Minibinder mutations against a Faecalibacterium restriction endonuclease subunit S

The binder covered a largely hydrophobic helical face and the neighboring strand edges of restriction endonuclease subunit S from Faecalibacterium, possibly a single domain of that protein. Its two helices lay along the helical face, while its strands and loops paired with the target's backbone. All structures were modeled, and every effect on binding is a prediction drawn from them.

Target sequence: MLWLSGIPFLKVADLNELIDTGKYSCSTFIPLERYEQLLHKELTPTENDILITSRGTLGKCYIVQSDDEFYFQDGMISWLSNFSPKVSSIYISYLFAQPYIQKQIESLQAGSTVAYLSIAMLKKINVILPPKKLQDDFATFVERVDQQKQTVQQSLEKLELMKKALMQEYFG

Starting binder sequence: QRSFFVREFLDLYQPVFDEYEEVVEELFARGDDDDVEEELEKLEALIEEAAAEFAEDNDWRWVNLGSSSDGDNRVSFDV

The two are predicted to dock like this:
């Protein structure tokens, strides 16, 4: 039974809004008692799990936060969990926009006009796994940029100089 | 193979850096002030540390995304 208040019950559209805005916008909920039962059965997402949209904008990822409490029952949401300590969830979440990953996704879809990324397809995607430290360095960079989105004002000239230097060092 | 791995990894930074530039332009339009110079130093240090790791010839691997699955569109990534 779905309720008008309680623990959020997400559909794929609600997940997309959560990714885009950081806020729950769902209109459906489950009771706390129901959520606690699901949690004890390990049927709810937990911190560092990745939820991936399977249709629409393929490869949009949400990394479950420590303070998140929600449930979902939507076939268009794929759930990546039980991460090895050798893997950063932030690193993995950024891979889906990479050209070498997009090429694999395109190949698996075999020219379909409807974008769909199933669990079977996810398991066939081959990714580069660098040493954990490099993944964590990237994740830290991401986290600091996210912090800056809130409050930081910066000289445009300094930012352009930094970008130019990084491009020359890493791509040139 | 190593030059491909390094290039693909560095390509991750570009869109994040581009987002940062967009945020800065928006904040200038709003007139908000912060000490951005210190933050830029921290971001530069993170990238330089990563570059030093490339020079150490660290072990890089190809792995499949997802190692097992159960019945709720759930996949484990236990490599």
């Amino acid at each position: 039974m779905l309720w008008l208040s309680g623990i959020p019950f997400l559909k794929v559209a609600d997940l997309n809004e959560l990714i885009d805005t950081g806020k729950y916008s769902c209109s459906t909920f489950i009771p706390l008692e129901r959520y606690e039962q699901l949690l004890h059965k390990e049927l709810t997402p937990t911190e560092n799990d990745i939820l991936i949209t399977s249709r629409g904008t393929l490869g949009k990822c949400y990394i479950v936060q420590s303070d998140d409490e929600f449930y979902f029952q939507d076939g268009m949401i794929s759930w990546l969990s039980n991460f090895s300590p050798k893997v950063s969830s932030i690193y993995i979440s950024y891979l889906f926009a990479q050209p070498y990953i997009q090429k694999q996704i395109e190949s698996l879809q075999a020219g379909s006009t409807v974008a769909y990324l199933s669990i079977a397809m996810l398991k066939k995607i081959n990714v580069i796994l660098p040493p954990k430290k490099l993944q964590d360095d990237f994740a830290t960079f991401v986290e600091r940029v996210d912090q800056q989105k809130q409050t930081v004002q910066q000289s445009l000239e300094k930012l352009e100089l930094m970008k130019k230097a990084l491009m020359q060092e890493y791509f040139g | 193979q190593r030059s491909f791995f390094v290039r693909e990894f560095l390509d991750l930074y570009q869109p994040v850096f581009d987002e940062y530039e967009e945020v800065v332009e928006e904040l200038f339009a709003r007139g908000d002030d912060d000490d951005v110079e210190e933050e830029l130093e921290k971001l530069e240090a993170l990238i330089e540390e990563a570059a030093a790791e490339f020079a150490e010839d660290n072990d890089w691997r190809w792995v499949n995304l997802g190692s097992s699955s159960d019945g709720d569109n759930r996949v484990s990534f236990d490599v």

Each round mutated the best design so far and was compared with it.

Round 1. Y20Q was predicted to bind much worse. Tyr20, in the binder's first helix, had rested against target Val145 and Gln148, and the variant could not be placed reliably. Glutamine probably could not replace the ring's broad surface.

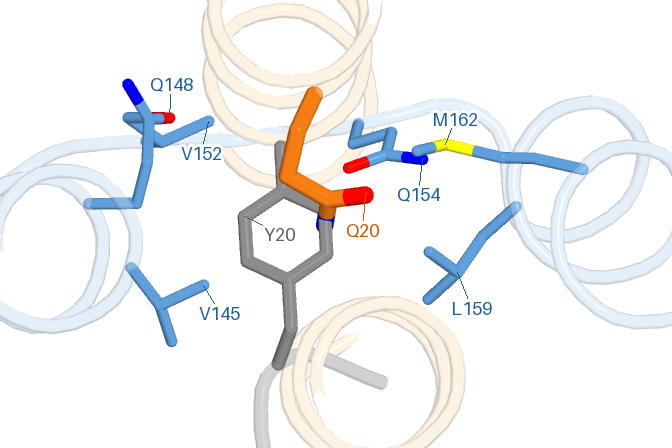
Y20Q overlaid on the earlier pose near target Val145 and Gln148, with the old side chain gray, the new one orange and target residues blue. Only one of the repeated predictions is pictured each time, with dashes for its possible hydrogen bonds; the text follows the consensus of the predictions, so the two can differ.

Round 2. Y13M + F28N was expected to reduce affinity sharply. Both sites lay in the first helix, where Tyr13 met target Phe138 and Phe141 and Phe28 made no lasting contact. The complex became uncertain, plausibly through lost aromatic packing, although the mutations were not separated.

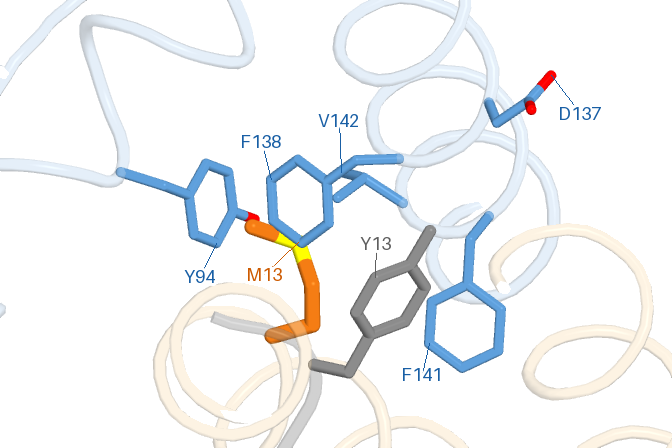
Y13M overlaid near target Phe138 and Phe141.

Round 3. With L65G, predicted binding was far weaker. Binder Leu65 had reached from a loop to target Leu80, Phe96, Leu122 and Ile125, also making a backbone hydrogen bond with Ile125. No dependable binding mode remained; glycine presumably emptied this hydrophobic pocket and loosened the loop.

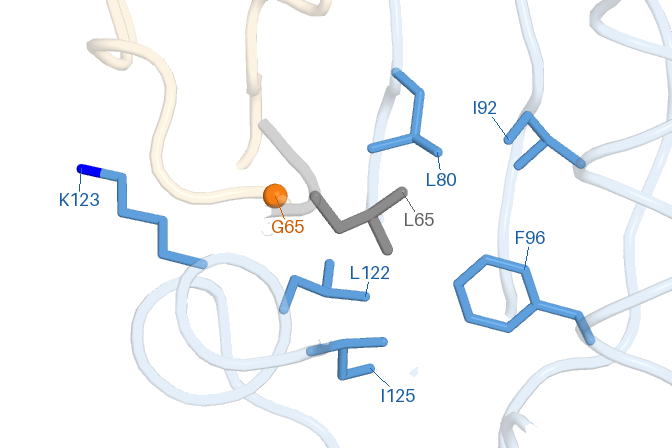
L65G among target Leu80, Phe96, Leu122 and Ile125.

Round 4. Y20S + S76Q underperformed severely in silico. Binder Tyr20 again lost its ring, while Ser76, in the third strand, had touched target Asn82. The variant found no convincing position, and round 1 suggested that losing tyrosine could suffice to explain this.

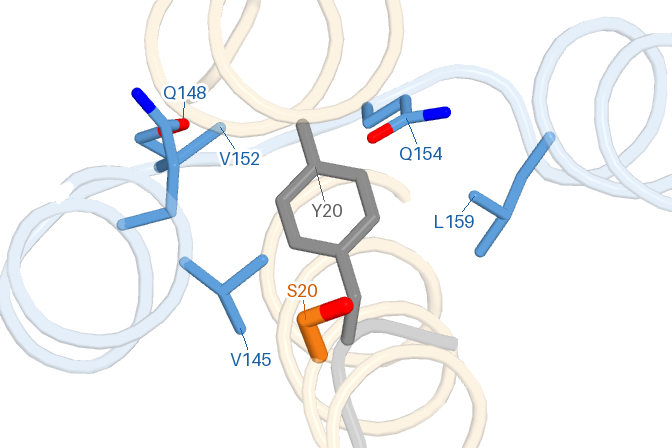
Y20S overlaid near target Val145 and Gln148.

Round 5. V16S was predicted to be highly damaging. Val16, in the first helix, had nestled among target Tyr94, Phe138, Phe141, Val142 and Val145. The model no longer settled on an interface, probably because a small polar side chain suited these nonpolar surroundings poorly.

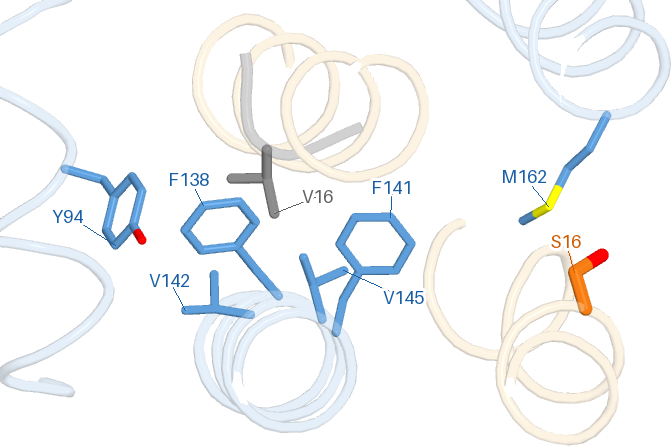
V16S overlaid among target Tyr94, Phe138, Phe141, Val142 and Val145.

Round 6. L10Y + R74W gave much weaker predicted binding. Leu10, in the first helix, had no consistent target partner. Arg74, in the third strand, had lain against target Trp79 and hydrogen-bonded to Ser81 and the Glu42 backbone. Tryptophan may have disrupted those bonds, but the complex was unresolved and neither mutation was tested alone.

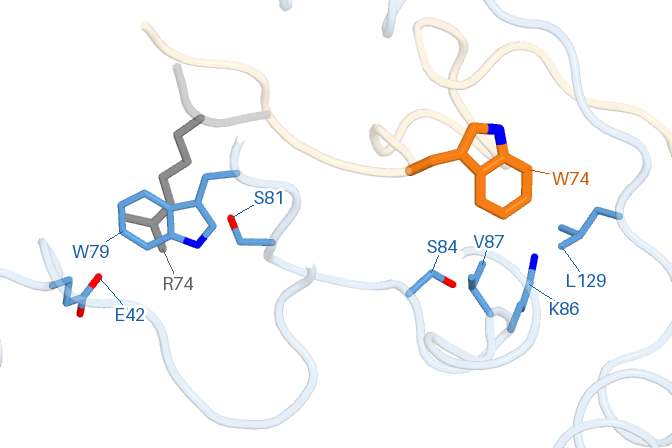
R74W overlaid near target Glu42, Trp79 and Ser81.

Round 7. V23P + L65Y was expected to lower affinity greatly. Binder Val23 had contacted target Lys149, and Leu65 had filled the pocket by target Leu80 and Phe96. Proline could have distorted the first helix, or tyrosine could have crowded the pocket; without a reliable complex, the cause stayed open.

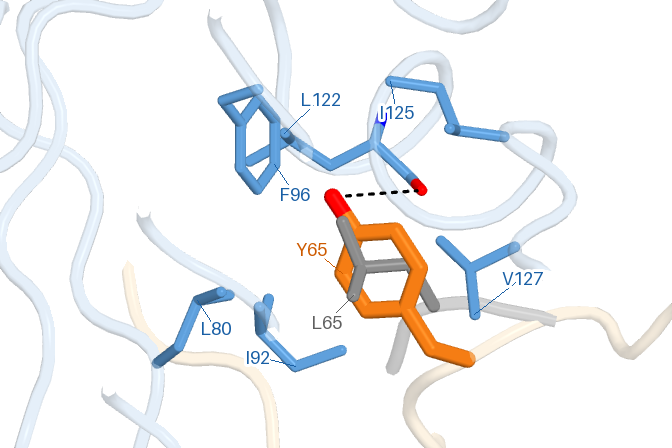
L65Y near target Leu80, Phe96 and Ile125.

Round 8. K42D + L43W, both in the second helix, was predicted to bind worse. Aspartate removed the like-charge pairing of binder Lys42 with target Arg144 but formed no stable contact. Tryptophan kept the contacts of Leu43 with target Phe141 and Arg144 but lost Val145. Binder Glu39 and Leu46 also stopped packing against target Gln148 and Thr140, respectively, so the bulky ring may have shifted the helix.

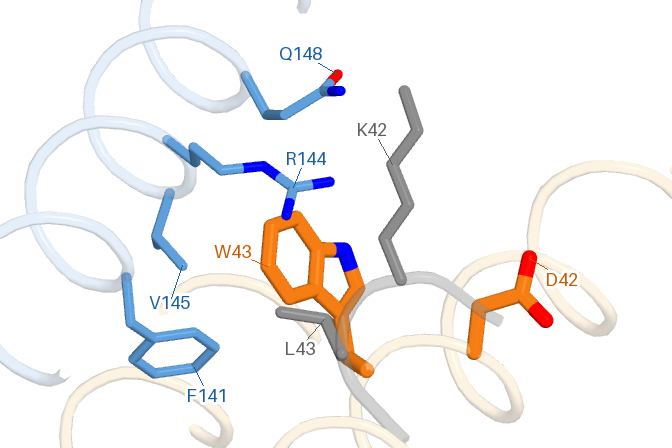
L43W + K42D near target Phe141, Arg144 and Val145, with the old binder overlaid on the new pose.

Round 9. R61A + N73S was predicted to bind better. In the first strand, alanine kept the backbone hydrogen bond to target Leu129 while removing a positive charge near target Lys86. Ser73, in a binder loop, kept its backbone bond to target Trp79 and added a hydrogen bond to Asp74. Elsewhere, binder Arg30 reached target Leu159, while binder Val75 left target Lys123. Reduced repulsion, the new bond or both may have helped, and the pair was carried forward.

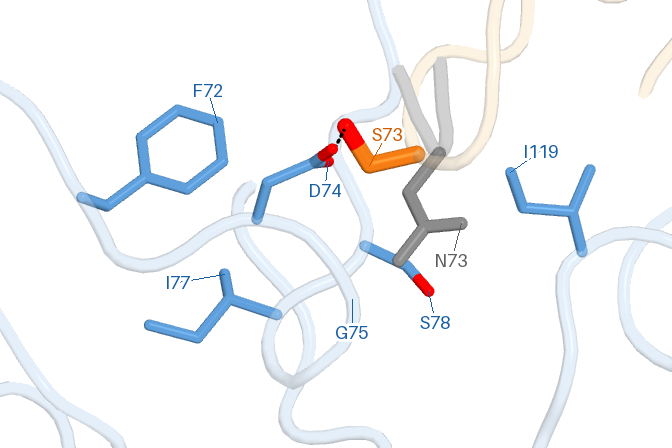
N73S near target Asp74 and Ser78.

Round 10. Y20F underperformed by a wide margin in silico. Binder Tyr20 now lay against target Gln148 and Val152, and removing only its hydroxyl left the binder without a credible placement. No hydrogen bond had been seen for that group, so the contacts did not explain the loss.

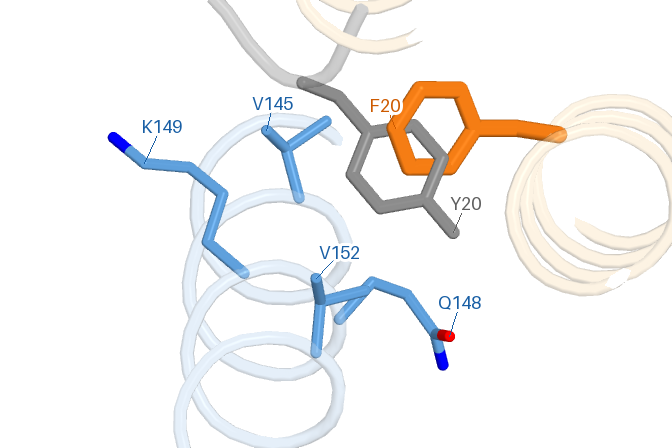
Y20F overlaid near target Gln148 and Val152.

Round 11. For V16L + N64I, predicted binding was much weaker. Binder Val16 had occupied the site around target Phe138 and Val142, and Asn64, in the first strand, had hydrogen-bonded to the backbone of target Lys123. Leucine added bulk and isoleucine lacked a polar side chain; either might have accounted for the ill-defined complex.

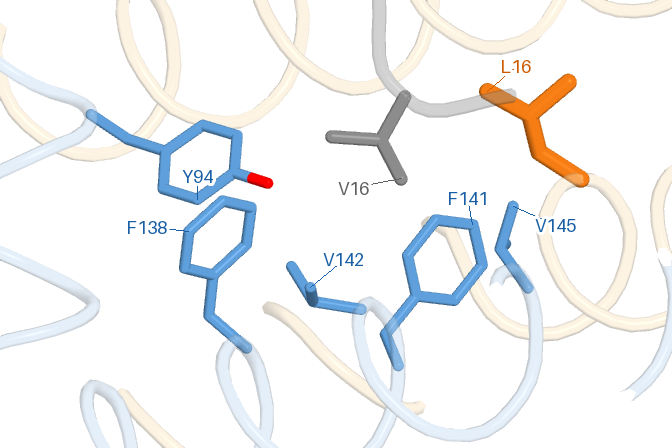
V16L overlaid near target Phe138, Phe141 and Val142.

Round 12. F4E + Y13E was predicted to be severely damaging. In the first helix, Phe4 had covered target Ile128, while Tyr13 contacted target Phe138 and Phe141 and now also hydrogen-bonded to the Phe138 backbone. No clear interface emerged, consistent with the cost of placing charges against hydrophobic surfaces.

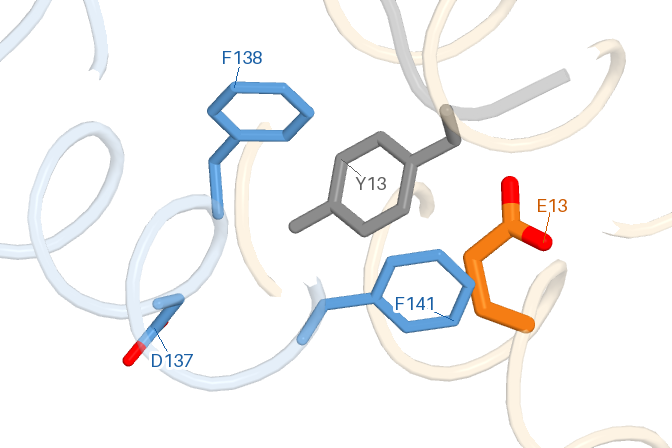
Y13E overlaid near target Asp137, Phe138 and Phe141.

Round 13. L12K + Y20K was expected to cut affinity substantially. Leu12, in the first helix, had sat among target Tyr91, Tyr94, Gln98 and Phe138. Lysine would bring a charge into that aromatic cluster, but binder Tyr20 was also replaced, so the unreliable complex could not be assigned to either change.

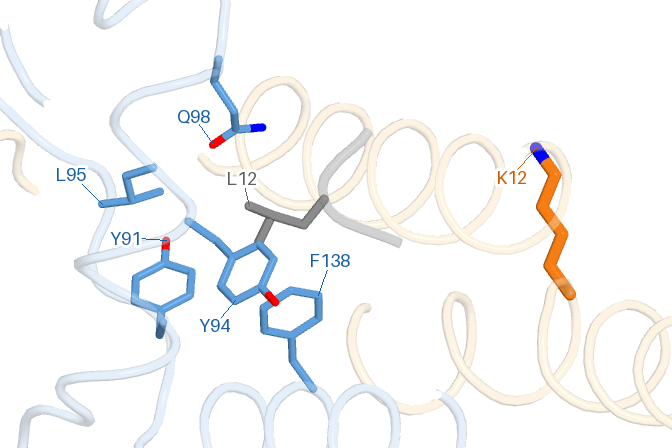
L12K overlaid among target Tyr91, Tyr94, Gln98 and Phe138.

Round 14. Y13V + D57L was predicted to bind far worse. Valine could offer neither the ring nor the hydroxyl that binder Tyr13 presented to target Phe138. Asp57, in a binder loop, had touched target Pro131. The binding mode was uncertain, and the two effects could not be distinguished.

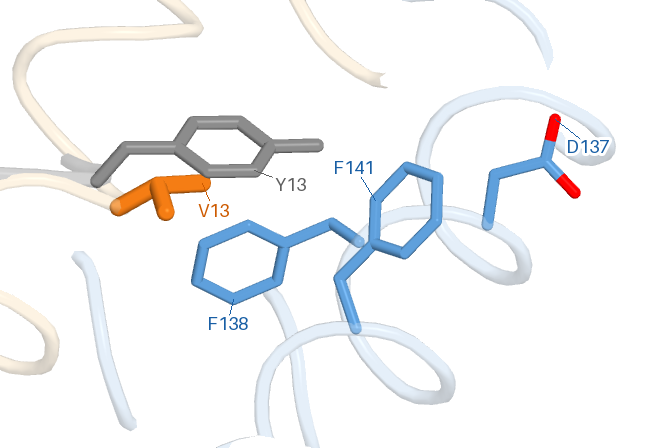
Y13V near target Phe138 and Phe141.

Round 15. V16L alone greatly underperformed in silico. It again left the binder without a trustworthy position, so N64I was not needed to explain round 11. Since serine had also fared badly, the site around target Phe138 and Val142 appeared to select for size and shape as well as hydrophobicity.

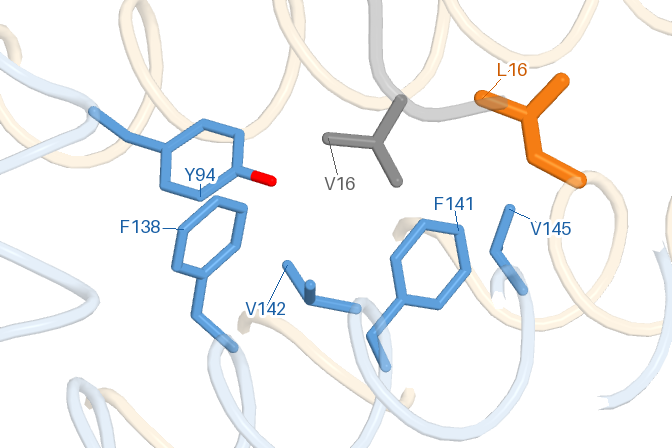
V16L overlaid among target Tyr94, Phe138, Val142 and Val145.

Round 16. D57T + S76D was expected to enhance affinity. Binder Thr57 retained the contact with target Pro131 and added Leu134, plausibly through its methyl group. Binder Asp76 hydrogen-bonded to target Ser81 and lay against Asn82, which had been the serine's hydrogen-bond partner. Binder Phe4 gained target Tyr100 and binder Val75 regained target Lys123, although binder Glu8 and Glu53 lost contacts. Both mutations were retained, with their separate contributions unknown.

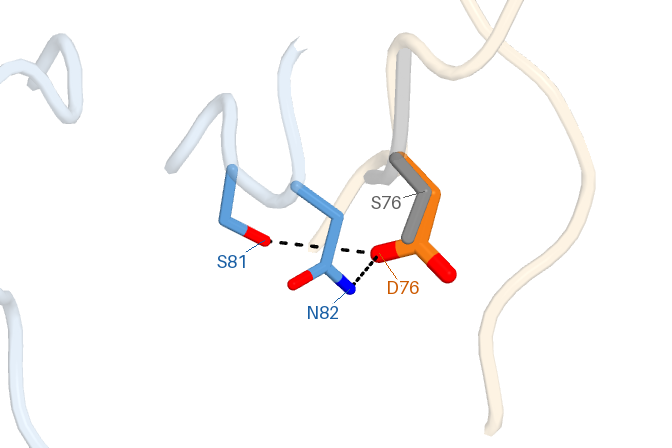
S76D beside target Ser81 and Asn82.

Round 17. With F9L, predicted binding was stronger. In the first helix, leucine kept the contacts with target Tyr91 and Pro130 but gave up Leu134 and Phe138. Binder Phe5 gained target Pro130, while binder Trp60 and Asn64 lost contacts. The smaller side chain may have let the helix seat more comfortably, though the contacts alone did not account for the gain. Leu9 was kept.

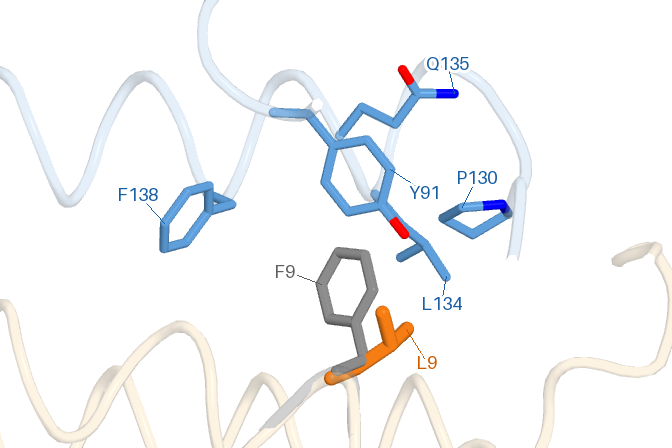
F9L near target Tyr91, Pro130, Leu134 and Phe138.

Round 18. Y13F + Y20F was predicted to bind much worse. Binder Phe13 still met target Phe138 and Phe141 but lost the hydrogen bond to the Phe138 backbone. Binder Phe20 stayed against target Gln148 and exchanged Val152 for Lys149. Contacts from binder Phe4, Phe5 and Leu9 also fell away, and binder Asp72 approached the like-charged target Asp74. The missing bond may have mattered, but Y20F had been damaging by itself in round 10.

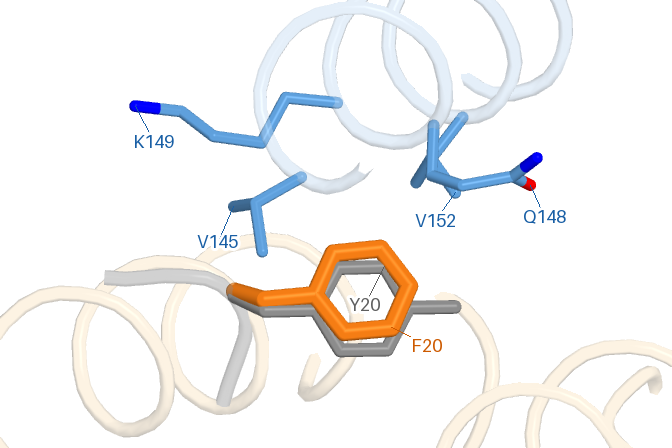
Y20F near target Gln148, Lys149 and Val152.

The best design overall came from round 17 and carried F9L + D57T + R61A + N73S + S76D. It far outperformed the starting binder in silico, and its interface was modeled with confidence.

Final binder sequence: QRSFFVRELLDLYQPVFDEYEEVVEELFARGDDDDVEEELEKLEALIEEAAAEFAETNDWAWVNLGSSSDGDSRVDFDV

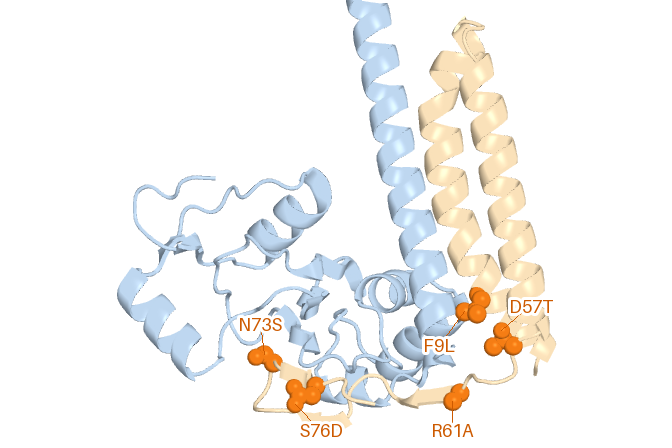
The final complex, with the target pale blue, the binder pale orange and side chains that differ from the start as orange spheres.

The predictions favored a closely fitted first helix against the target's aromatic face. Binder position 16 preferred valine over smaller polar or larger nonpolar residues, position 20 preferred tyrosine even over phenylalanine, and position 9 preferred leucine over phenylalanine. Binder Leu65 appeared to anchor the pocket by target Leu80 and Phe96. Paired mutations gave less direct support for keeping binder Phe4, Leu12, Tyr13, Leu43 and Arg74.

Around this core, the models retained backbone pairing with target Trp79, Ser81, Val127 and Leu129. They favored binder Ala61 with Ser73, which avoided a like charge by target Lys86 and bonded to target Asp74, and binder Thr57 with Asp76, which reached target Leu134 and Ser81. The changes they argued against were charges on the hydrophobic face, added bulk at snug sites, an emptied pocket at binder position 65 and replacement of the interface tyrosines.